Client: My target is a GFA family protein from Alphaproteobacteria: MTGAVRDETPRNRTGGCACGSVRYRVDGPMKQVIACHCSICRRQTSHFLAFTAAWTDQLSVTGADRIAWYRSSETSRRGFCSDCGSFLFFETDGAEKVSISAGSLDDDTGFRLVAHIHVDDKSGYYQIADDAARWPQGGDDVPMPPRDA

My starting design is a 94-residue minibinder: GLGSGLSKKTKKKIRIEIKSTFFDIIKLIRKIARLKRMTKEYKAALKEAKAEGESKKEIEEIEKQIKEYKSDIIEDKKNLAGSKIKYIILKLLL

How does it sit?

Consultant: Every structure and binding effect here is a computed prediction, with no experiment behind it. The binder docks through two helices. Along the first, Lys12, Ile16 and Ser20 meet the target's Arg71 and Glu74, and Phe23 rests on target Asp93 and Gly94. Binder Asp24 and Lys27 pair with target Arg77 and Glu91 respectively, while binder Lys31 and Arg34 lie by target Asp57. On the second helix, Tyr69 hydrogen-bonds to target Asp27, and Asp72 engages target Arg25 and Ser60.

Client: Can F23R be regarded as beneficial for engaging the target?

Consultant: No, it is predicted to be highly detrimental. The binder's Phe23 lies against target Asp93 and Gly94, and with arginine no reliable pose emerges. Glycine leaves backbone exposed, which probably suits a flat ring better than a flexible, charged chain.

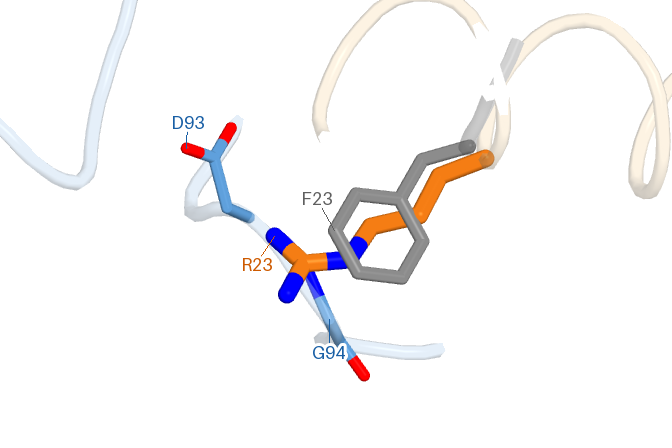
F23R near target Asp93 and Gly94, with the old side chain gray, the new one orange and target residues blue. In every panel, a dashed line is a polar contact in that particular model; the description keeps to bonds found in a majority of the models.

Client: Does Y69N sacrifice binding strength?

Consultant: Yes, predicted strength drops sharply. The binder's Tyr69 hydrogen-bonds to target Asp27, whereas the variant has no convincing placement. Asparagine can also donate hydrogen bonds, but is probably too short to span this gap.

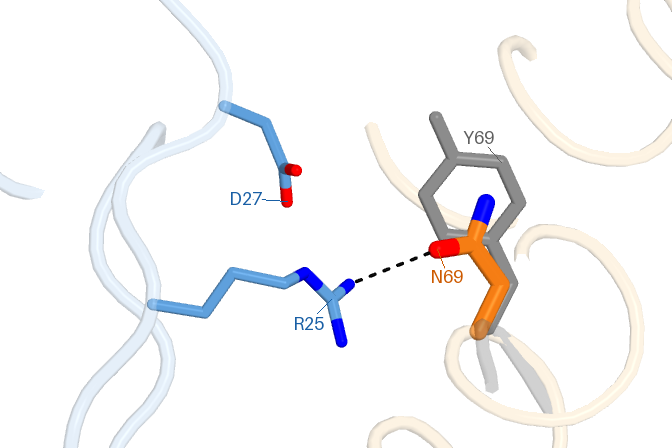
Y69N beside target Arg25 and Asp27.

Client: Does D24Y weaken or strengthen the association?

Consultant: It weakens the modelled association greatly and leaves the docking uncertain. Binder Asp24 forms a salt bridge with target Arg77, despite lying near the like-charged target Glu91. Tyrosine removes the charge and adds bulk, and either could be costly.

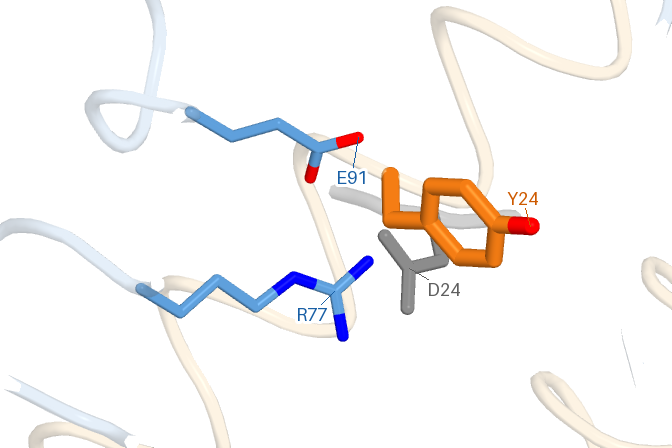
D24Y with target Arg77 and Glu91.

Client: Would swapping the running best for the L35M variant improve our hit?

Consultant: No, it is a predicted setback. Binder Leu35 has no consistent contact with the target, yet with methionine the pose becomes unreliable. The contacts don't explain this loss.

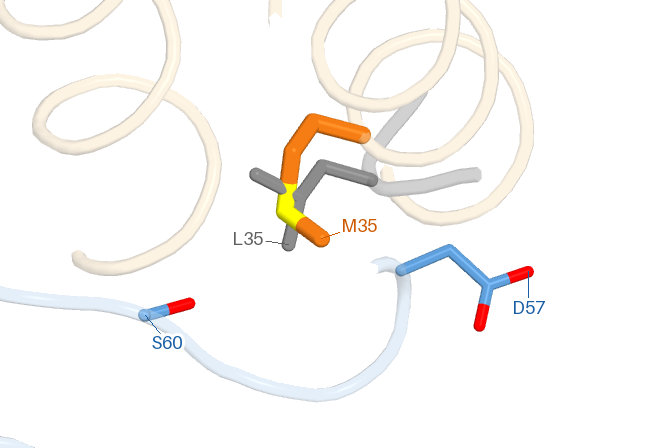
L35M with target Asp57 and Ser60.

Client: Should I prioritize E75A when choosing which binders to make?

Consultant: Yes, predicted binding rises, and this becomes the running best. On the binder's second helix, Glu75 grazes target Val61 and Gly63, while alanine brushes Val61 and Thr62. Elsewhere, binder Glu17 gains a salt bridge with target Arg71. Removing a long, unpaired acid may let the helices settle better.

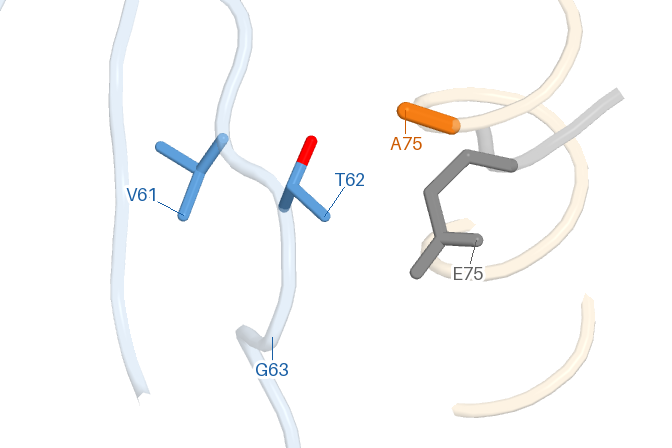
E75A alongside target Val61, Thr62 and Gly63.

Client: Is the variant with S20Q and F23L worth synthesizing if I want tighter binding?

Consultant: No, it is expected to bind far worse. In the running best, Ser20 hydrogen-bonds to target Arg71, Arg77 and Asp93, and Phe23 covers target Asp93 and Gly94. The variant finds no dependable pose. Glutamine may crowd serine's polar niche, and leucine lacks a flat face, but their effects can't be separated.

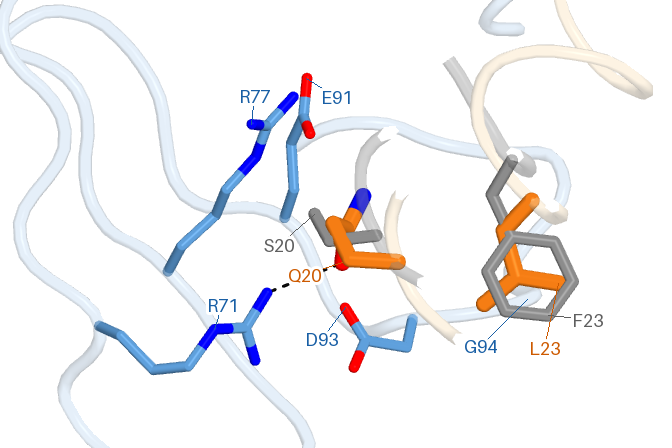
S20Q and F23L among target Arg71, Arg77, Glu91, Asp93 and Gly94.

Client: Can F23Y be regarded as beneficial?

Consultant: No, it is inconsequential in the predictions, so the running best stays. Tyrosine rests on target Asp93 and Gly94 just as phenylalanine does. That suggests the ring matters here and the added hydroxyl is simply tolerated.

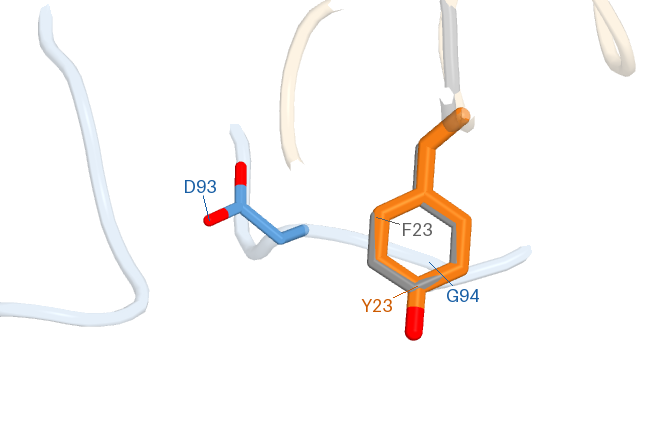
F23Y next to target Asp93 and Gly94.

Client: Do E17D and R34M together sacrifice binding strength?

Consultant: Yes, a great deal of predicted strength goes. Binder Glu17 pairs with target Arg71. Binder Arg34 forms a salt bridge with target Asp27, hydrogen-bonds to its backbone and leans on target Asp57 and Gln58. With both edits, the placement is uncertain. Aspartate has less reach and methionine has no charge, so either could be responsible.

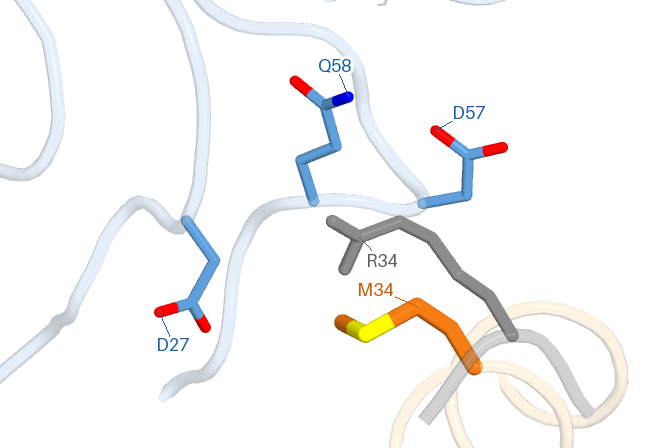
R34M with target Asp27, Asp57 and Gln58.

Client: Does combining F23Y with R34A weaken or strengthen the association?

Consultant: It is predicted to weaken it severely, and no clear pose remains. Since F23Y alone is neutral on this same design, the likely cause is R34A. Alanine can neither pair with target Asp27 nor reach across target Asp57 and Gln58 as arginine does.

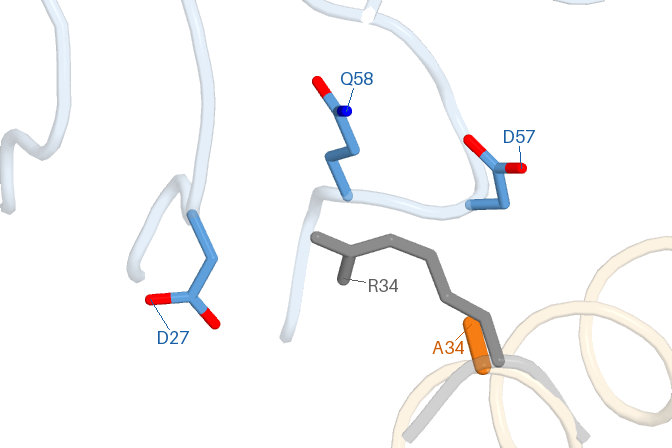
R34A near target Asp27, Asp57 and Gln58.

Client: Would swapping the running best for the R34H variant improve our hit?

Consultant: No, it is a large computed setback. Arginine's hold on target Asp27 gives way to an ill-defined pose. Histidine is polar, but shorter and mostly uncharged. Alongside the methionine and alanine variants, this suggests binder position 34 needs both length and positive charge.

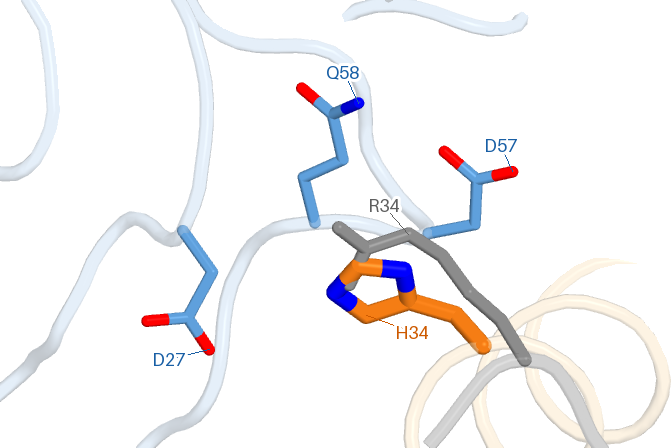
R34H beside target Asp27, Asp57 and Gln58.

Client: Should I prioritize D24Q?

Consultant: No, deprioritize it, because predicted binding falls steeply. Glutamine cannot reproduce binder Asp24's salt bridge to target Arg77, and the variant lacks a trustworthy pose. As glutamine and tyrosine both fare badly, the attraction to Arg77 probably outweighs any repulsion from target Glu91.

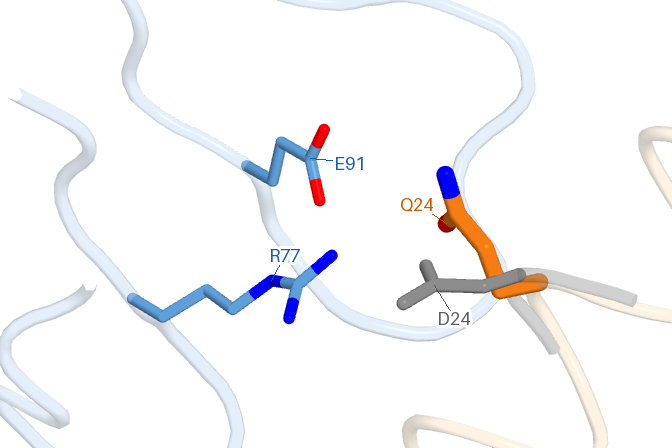
D24Q with target Arg77 and Glu91.

Client: Is M38K worth synthesizing for tighter binding?

Consultant: No, it is expected to bind worse. Binder Met38 makes no lasting target contact, and lysine only skims target Asp27 without forming a salt bridge. The contacts offer no clear reason for the drop, though lysine might compete with the binder's nearby Arg34.

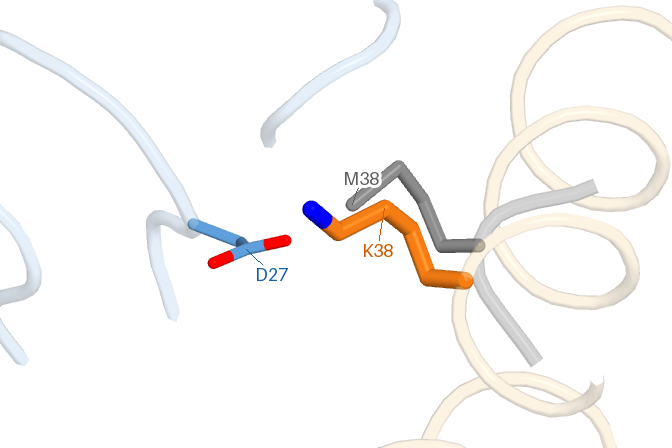
M38K near target Asp27.

Client: Can E68D be regarded as beneficial?

Consultant: Yes, it is predicted to be beneficial, and it joins E75A in the running best. Binder Glu68 lies against target Arg25 and forms a salt bridge with it. Aspartate keeps the packing but shows no salt bridge in this round, so the contacts don't account for the gain. Perhaps the shorter acid fits more comfortably.

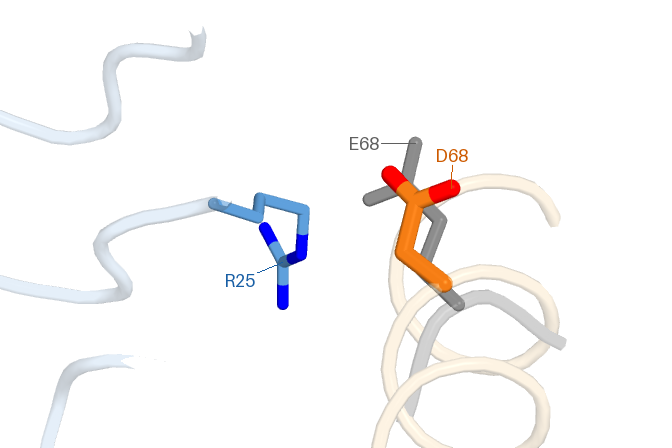
E68D beside target Arg25.

Client: Does pairing F23Y with K31L sacrifice binding strength?

Consultant: No, predicted strength improves, and both edits enter the running best. Binder Tyr23 keeps the ring's contact with target Asp93 and Gly94. Binder Lys31 touches target Thr56, Asp57 and Leu59 and hydrogen-bonds to the Leu59 backbone, whereas leucine gives up that bond and nestles against Asp57, Gln58 and Leu59. Elsewhere, binder Lys27 regains its salt bridge with target Glu91, while approaching the like-charged Arg77, and binder Ser20 loses its hydrogen bond to Arg77.

F23Y's earlier neutrality points toward leucine's nonpolar packing as the reason, but K31L is not tested alone.

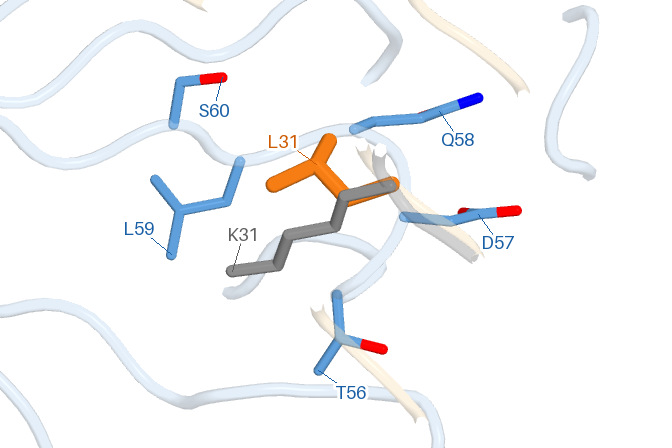
K31L with target Thr56, Asp57, Gln58, Leu59 and Ser60.

Client: Do E17N and Y69N together weaken or strengthen the association?

Consultant: They weaken it greatly in the prediction, leaving no credible docking. In the running best, Glu17 pairs with target Arg71, and Tyr69 both touches and hydrogen-bonds to target Asp27. Asparagine removes the charge at one site and the reach at the other. Y69N alone is very damaging in an earlier round, so it may suffice here, and E17N's share is unknown.

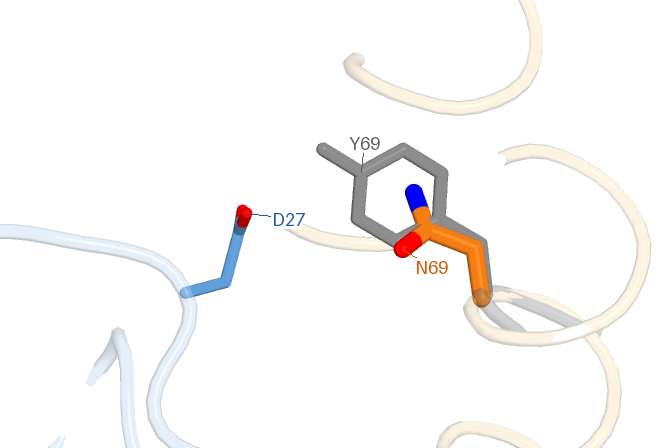
Y69N near target Asp27, with the variant laid onto the earlier design's pose.

Client: Which design is best overall?

Consultant: The one carrying F23Y, K31L, E68D and E75A: GLGSGLSKKTKKKIRIEIKSTFYDIIKLIRLIARLKRMTKEYKAALKEAKAEGESKKEIEEIEKQIKDYKSDIIADKKNLAGSKIKYIILKLLL

It is predicted to bind far better than the starting design, with a confidently modelled interface. In it, binder Asp68 does form a salt bridge with target Arg25, and binder Asp76 and Asn79 hydrogen-bond to target Ser60 and the Val61 backbone respectively.

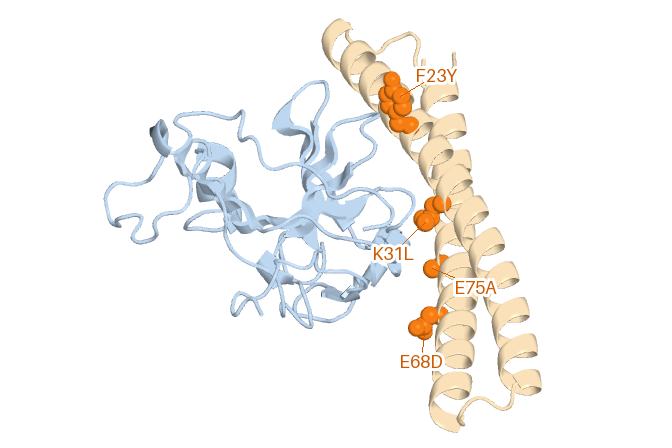
The whole final complex, with the target pale blue, the binder pale orange and side chains that differ from the start as orange spheres.

Client: So what does this target want from a binder?

Consultant: The predictions favor an aromatic ring at binder position 23 over target Gly94, aspartate at 24 for target Arg77, and both arginine at 34 and tyrosine at 69 for target Asp27. They also favor alanine at 75, beside target Thr62, and aspartate at 68, facing target Arg25. Leucine at 31, a small polar serine at 20 and glutamate at 17 look suitable too, though edits at those positions come only in pairs.

They disfavor removing the charge at 24 or 34, shortening Tyr69 and replacing the ring at 23 with arginine. They also argue against methionine at 35 and lysine at 38, a reminder that binder positions with little target contact are not necessarily free to change.